# Design review: an antibody Fv against sirohydrochlorin cobaltochelatase

The starting design is an antibody Fv that sits across helices and an adjoining loop of sirohydrochlorin cobaltochelatase from Saccharolobus islandicus. Nothing here is measured; every structure and outcome is a computed prediction.

Target sequence: MLGVLLVLHGSKIPEWKDVGIKYAEYLSRYFNLVEFGFLEFNKPTLSEALSNLLAKGANKIVVVPLLFATGTHFKRDIPRLLGIDGDEKKIQYMGKEIEIIIADPLGFDEKIGEVLVKRVNETYNKNY

Starting design: VH: QVQLVQSGAEVKKPGASVKVSCKASGYTISDFQMHWVRQAPGQGLEWMGRILVVIDLKKYAPRLQDRVTMTRDTSTSTVYMELSSLRSEDTAVYYCAREELTGILYWGQGTTVTVSS VL: DVVMTQSPLSLPVTLGQPASISCKSSQSVRSSNGDNYLNWFQQRPGQSPRRLIYWASDRTSGVPDRFSGSGSGTDFTLKISRVEAEDVGVYYCMQDLRSPWTFGQGTRLEIK

Numbering is sequential along each chain. Heavy-chain E99 and light-chain D96 form salt bridges with target R80, and light-chain D35 pairs with target R76. Heavy-chain R50 and K59 meet the target's acidic D85–E88 loop, while heavy-chain I55 rests against a target helix at S47 and S51. Each variant is compared with its parent, the best design so far.

## 1. Light-chain D58T

Light-chain D58, in CDR-L2, has no lasting contact with the target. I'd call D58T a loser for predicted binding. The variant cannot be placed reliably on the target, and the contacts do not explain why.

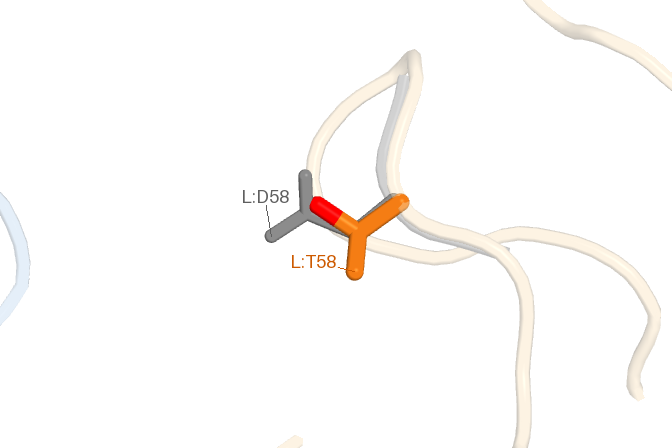
Light-chain D58T, old side chain gray and new orange; target residues, blue in close-ups, are too distant to appear. In every panel, a dashed line is a polar contact in that particular model; the text counts only contacts that most of the models share.

## 2. Light-chain L97N

Light-chain L97, in CDR-L3, lies against target G86 and D87. With L97N, predicted binding goes down. No dependable pose emerges; a small polar amide may cover this loop less well than leucine.

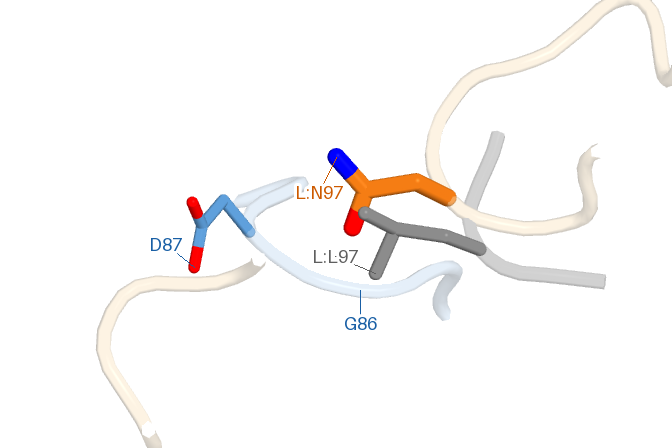
Light-chain L97N with target G86 and D87.

## 3. Heavy-chain L52I + I55V + light-chain R98Y

In CDR-H2, heavy-chain L52 grazes target S47 and L81–G83, and heavy-chain I55 meets target S47 and S51. Light-chain R98 brushes target D85. This variant is predicted to bind about as tightly as the parent, which stays. The shorter valine keeps only target S51, but heavy-chain V54 picks up target S47, possibly compensating.

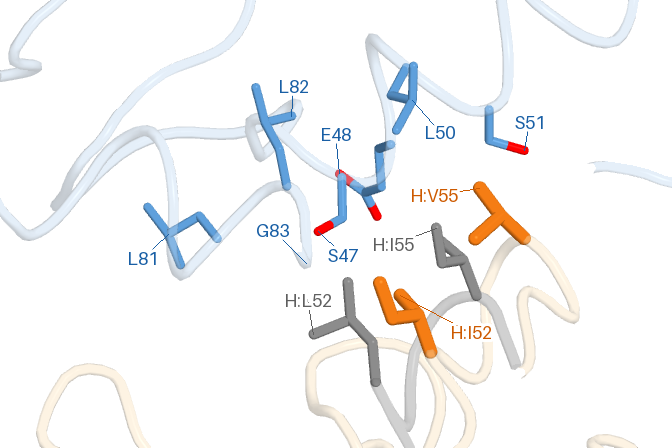
Heavy-chain L52I + I55V with target S47, S51 and L81–G83.

## 4. Heavy-chain I55P + light-chain Y37F + L97Y

Heavy-chain I55 touches target S47 and S51. Light-chain Y37 and L97 both meet target G86, with the leucine also reaching D87. Probably, on the model's evidence, these mutations leave binding just as tight, and the parent stays. Proline contacts target L50, S51 and L54, phenylalanine contacts target R76 and R80, and the new tyrosine hydrogen-bonds with target G86 and D87. Gains and losses could be cancelling.

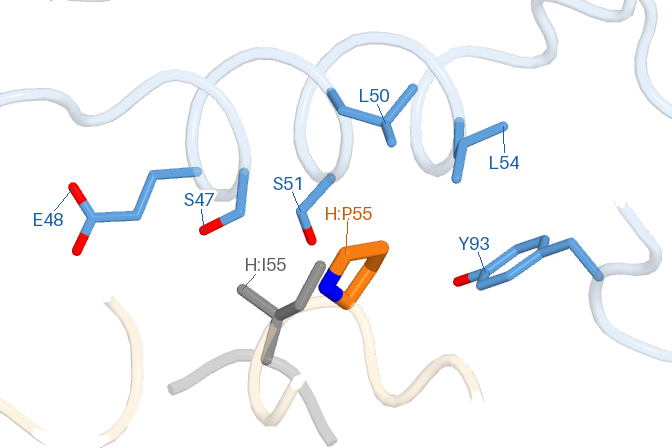
Heavy-chain I55P with target S47, L50, S51 and L54.

## 5. Heavy-chain L52Y

Heavy-chain L52 only skims target S47 and L81–G83. I'd call L52Y a loser for modelled binding. Its placement is uncertain, but the ring may be too bulky for this gap.

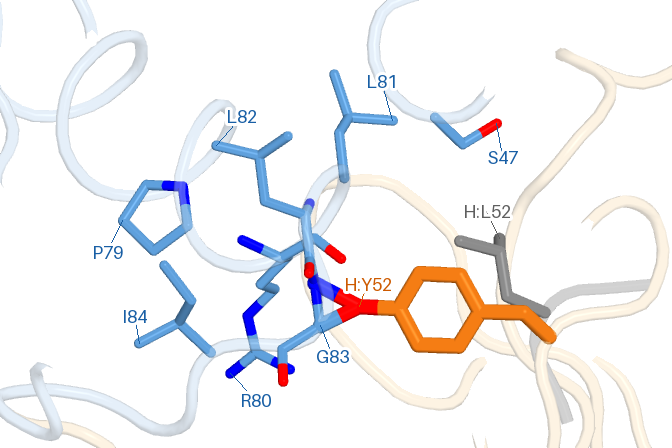
Heavy-chain L52Y with target S47 and P79–I84.

## 6. Light-chain N33S

Light-chain N33, in CDR-L1, leans on target K75. With N33S, predicted binding goes up, and this variant becomes the parent. Serine keeps that contact, while heavy-chain I55 trades target S47 for Y93. A smaller side chain may let the Fv settle better, though the local contacts reveal no clear cause.

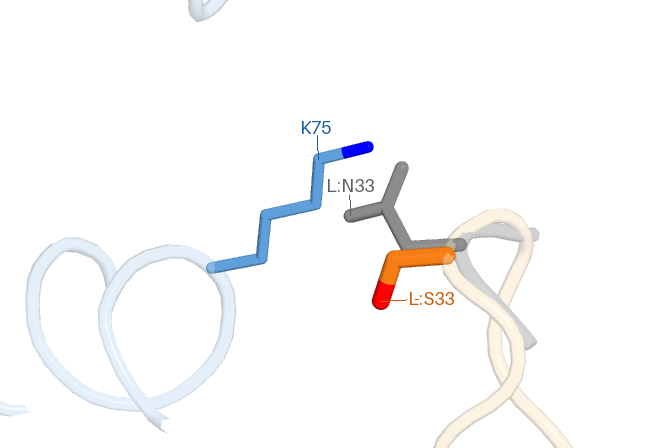
Light-chain N33S with target K75.

## 7. Heavy-chain I55Q + light-chain W55L + L97E

Heavy-chain I55 contacts target S51 and Y93, light-chain W55 covers target H73 and R76, and light-chain L97 grazes target D85–D87. This variant is predicted to bind far less tightly than the parent. It has no reliable pose. Lost nonpolar packing and a carboxylate facing the acidic loop are plausible causes, but cannot be separated.

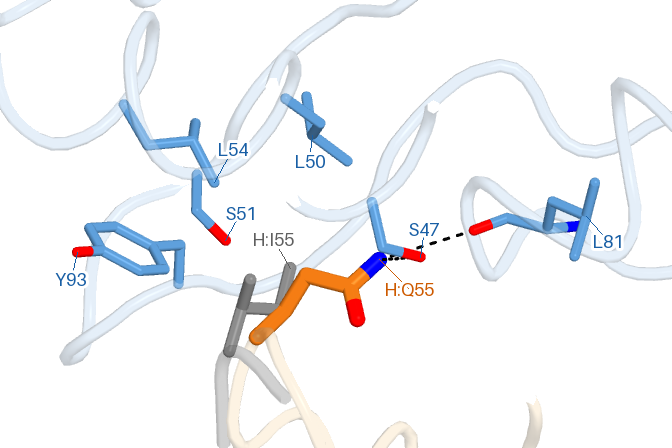
Heavy-chain I55Q with target S47, S51 and Y93.

## 8. Heavy-chain L57M

Heavy-chain L57, in CDR-H2, rests on target strand residue I91. Probably, L57M leaves the binder holding slightly more tightly in the model, and it is carried forward. Methionine reaches target G83 and Y93 instead, perhaps because its flexible, unbranched chain follows the surface more easily.

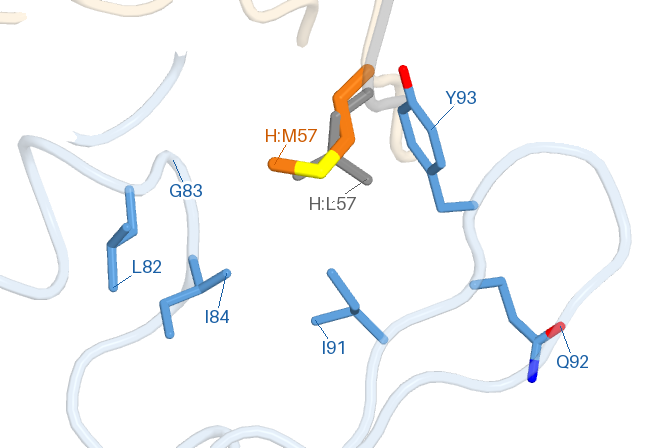
Heavy-chain L57M with target G83, I91 and Y93.

## 9. Light-chain L97Y

Light-chain L97 sits against target G86 and D87. I'd call L97Y neutral for predicted binding, so the parent stays. Tyrosine keeps both contacts, adding a backbone-to-backbone hydrogen bond with target G86 and a hydrogen bond to D87. Losses elsewhere, including heavy-chain R50's salt bridge to target E88, may offset these.

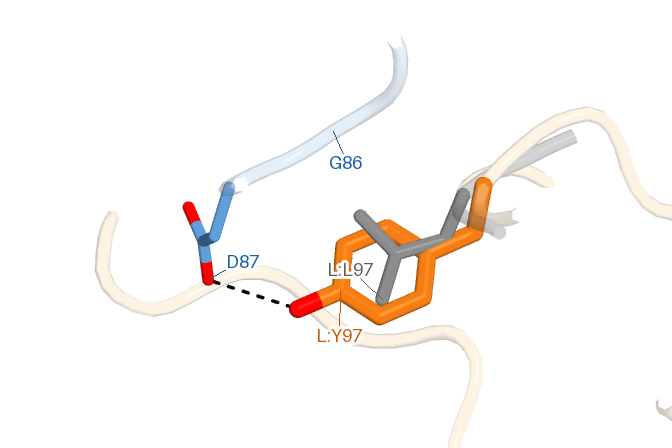
Light-chain L97Y with target G86 and D87.

## 10. Heavy-chain I55Y + light-chain S33D + W55D

Heavy-chain I55 meets target S47, S51 and Y93, while light-chain S33 and W55 lie against target K75 and R76, respectively. With these mutations, predicted binding falls steeply. No trustworthy pose results. Aspartates look complementary to this basic patch, but charge may not replace tryptophan's broad face against arginine. The other mutations could equally be responsible.

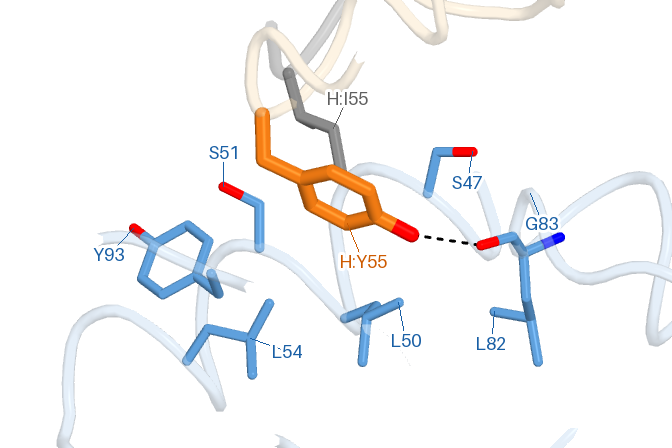
Heavy-chain I55Y with target S47, S51 and Y93.

## 11. Heavy-chain D56G

Heavy-chain D56, in CDR-H2, just brushes target Y93. The D56G variant is expected to bind about as tightly as the parent, which stays. Glycine makes no persistent contact, and its neighbors lose contacts with target Y93 while others form elsewhere. The aspartate appears dispensable.

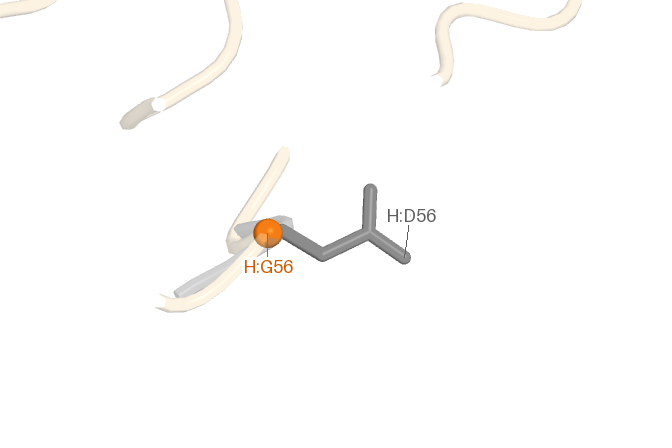
Heavy-chain D56G, with no target residue near enough to draw.

## 12. Heavy-chain D56G + light-chain S31H + L97Y

Heavy-chain D56 grazes target Y93, light-chain S31 in CDR-L1 grazes target D87, and light-chain L97 covers target G86 and D87. Probably, this combination tightens binding, as modelled, and all three mutations enter the parent.

Histidine and tyrosine each press against and hydrogen-bond with target G86 and D87, while glycine stays clear. With no side chain, target G86 plausibly lets rings approach its backbone. D56G and L97Y are each neutral alone, which suggests S31H or cooperation among the mutations, but S31H is not isolated.

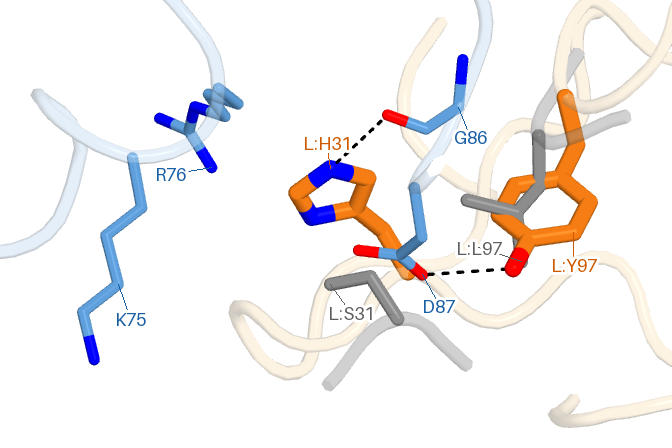
Light-chain S31H + L97Y with target K75, R76, G86 and D87.

## 13. Heavy-chain E99Q + light-chain Y37F + R98K

Heavy-chain E99, in CDR-H3, pairs with target R80. Light-chain Y37 now lies along target R76 and R80, and light-chain R98 has no stable contact. I'd call this set a slight loser for predicted binding. Phenylalanine preserves the packing, lysine stays clear, and glutamine only skims target R80. The missing salt bridge may contribute.

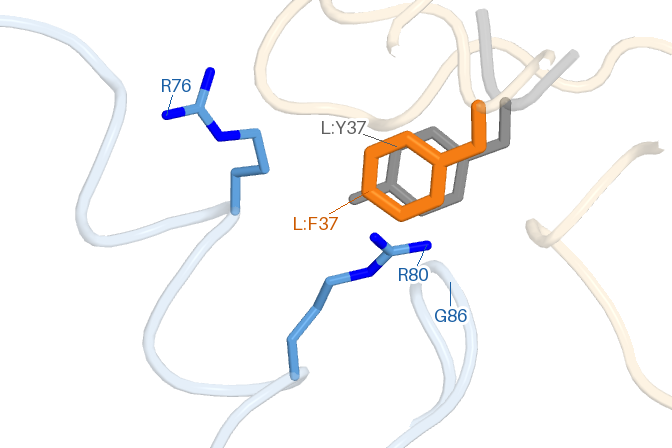
Light-chain Y37F with target R76, R80 and G86.

## 14. Heavy-chain T102S

Heavy-chain T102, in CDR-H3, makes no sustained target contact. With T102S, computed binding goes down. Serine makes none either, and heavy-chain M57 loses its contact with target I91. Threonine's methyl group might support the loop, but the contacts leave the cause unclear.

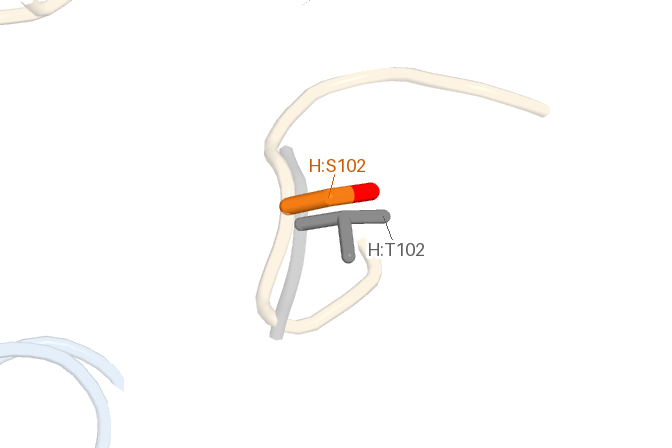
Heavy-chain T102S, with no target residue near enough to draw.

## 15. Light-chain Y37F

Light-chain Y37, in CDR-L1, lies along target R76 and R80. The Y37F variant is predicted to bind less tightly than the parent. The ring keeps both contacts, but heavy-chain D31 leaves target S47 for a salt bridge with K43, close to the like-charged E48. The hydroxyl may help set the Fv's orientation.

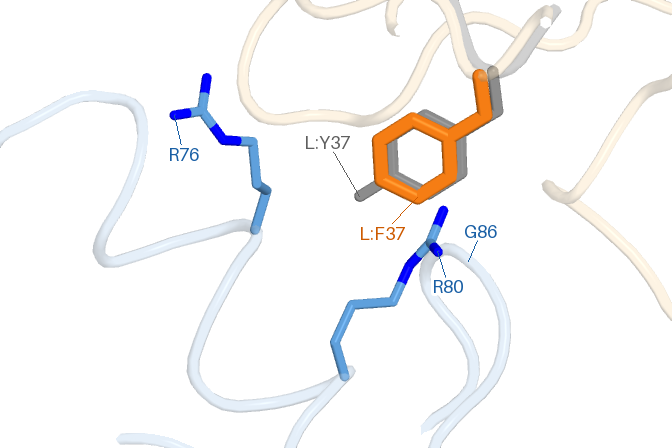
Light-chain Y37F with target R76, R80 and G86.

## 16. Heavy-chain L52N + T102S + light-chain R30L

Heavy-chain L52 skims target S47 and L81–G83, heavy-chain T102 has no lasting contact, and light-chain R30 brushes target D87. Probably, these mutations leave predicted binding just as tight, and the parent stays. Asparagine hydrogen-bonds to target S47, while serine and leucine only graze the target. That bond might offset the cost of T102S, though L52N is untested alone.

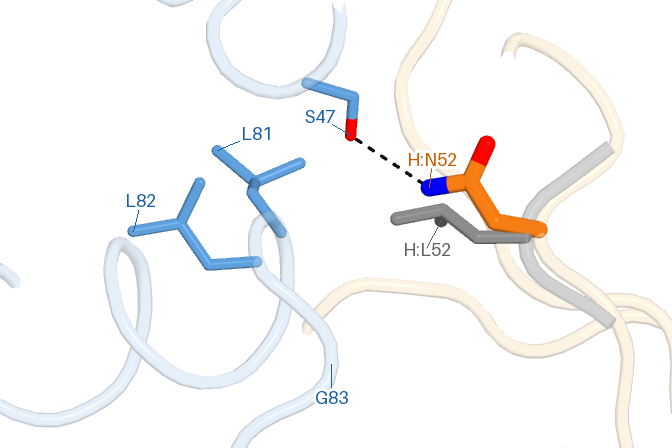
Heavy-chain L52N with target S47 and L81–G83.

## 17. Heavy-chain E99Q

Heavy-chain E99 forms a salt bridge with target R80. I'd call E99Q a loser for predicted binding. Glutamine is similar in size but hardly reaches the arginine, suggesting that the charge matters. E99Q and light-chain Y37F each cost more alone than they do together with R98K in variant 13, so the effects do not appear additive.

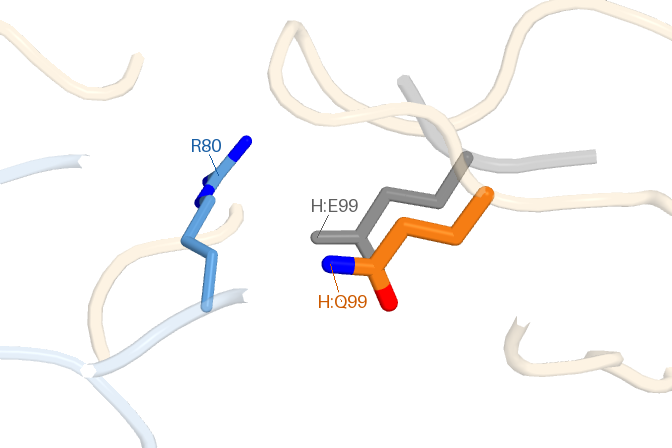
Heavy-chain E99Q with target R80.

## 18. Light-chain H31D

Light-chain H31 nestles against target G86 and D87 and hydrogen-bonds to both. With H31D, predicted binding drops sharply. The variant cannot be confidently placed. Aspartate removes a ring that can donate hydrogen bonds, and its charge probably repels target D87.

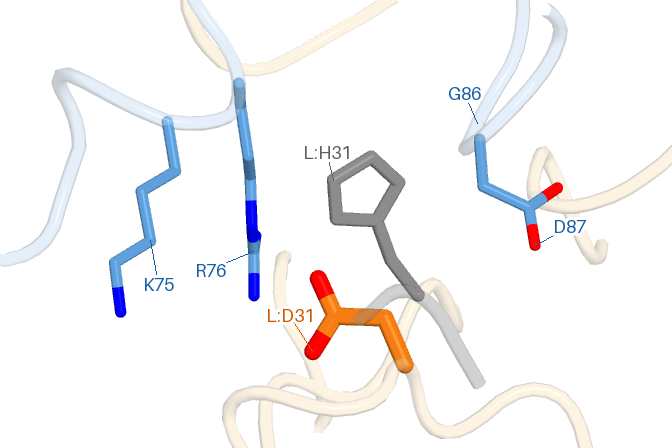
Light-chain H31D with target K75, R76, G86 and D87.

## The best design and what the target wants

Variant 12 is the best overall, carrying heavy-chain D56G + L57M and light-chain S31H + N33S + L97Y. It is predicted to bind far better than the start, with moderate confidence in the modelled interface.

Final design: VH: QVQLVQSGAEVKKPGASVKVSCKASGYTISDFQMHWVRQAPGQGLEWMGRILVVIGMKKYAPRLQDRVTMTRDTSTSTVYMELSSLRSEDTAVYYCAREELTGILYWGQGTTVTVSS VL: DVVMTQSPLSLPVTLGQPASISCKSSQSVRHSSGDNYLNWFQQRPGQSPRRLIYWASDRTSGVPDRFSGSGSGTDFTLKISRVEAEDVGVYYCMQDYRSPWTFGQGTRLEIK

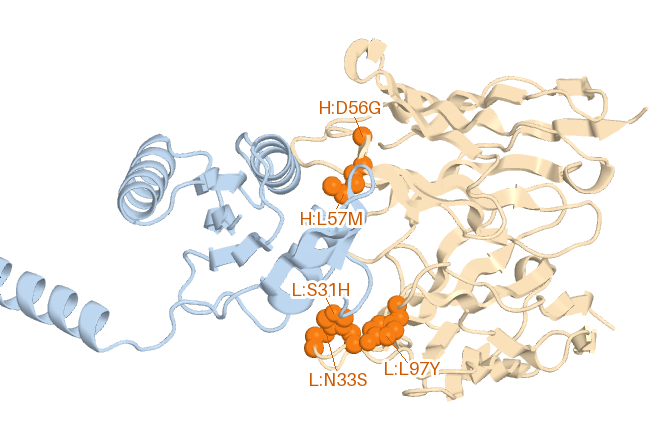
The final complex, target pale blue and binder pale orange, with side chains that differ from the start as orange spheres.

At the target's acidic loop, the predictions favor hydrogen-bonding rings, light-chain H31 and Y97 together, against G86 and D87, with basic heavy-chain R50 and K59 facing target D85 and E88. Around target R76 and R80, they favor acids accompanied by aromatics. Single mutations support heavy-chain E99 and light-chain Y37, while the case for light-chain D35, W55 and D96 rests mainly on modelled contacts.

Elsewhere, they favor a small serine at light-chain 33 and, slightly, methionine at heavy-chain 57. Compact nonpolar residues appear acceptable at heavy-chain 55, although all its replacements come in combinations. The predictions discourage acids facing target D87, asparagine at light-chain 97 and a bulky tyrosine at heavy-chain 52. They also favor keeping light-chain D58 and heavy-chain T102, even though neither steadily touches the target.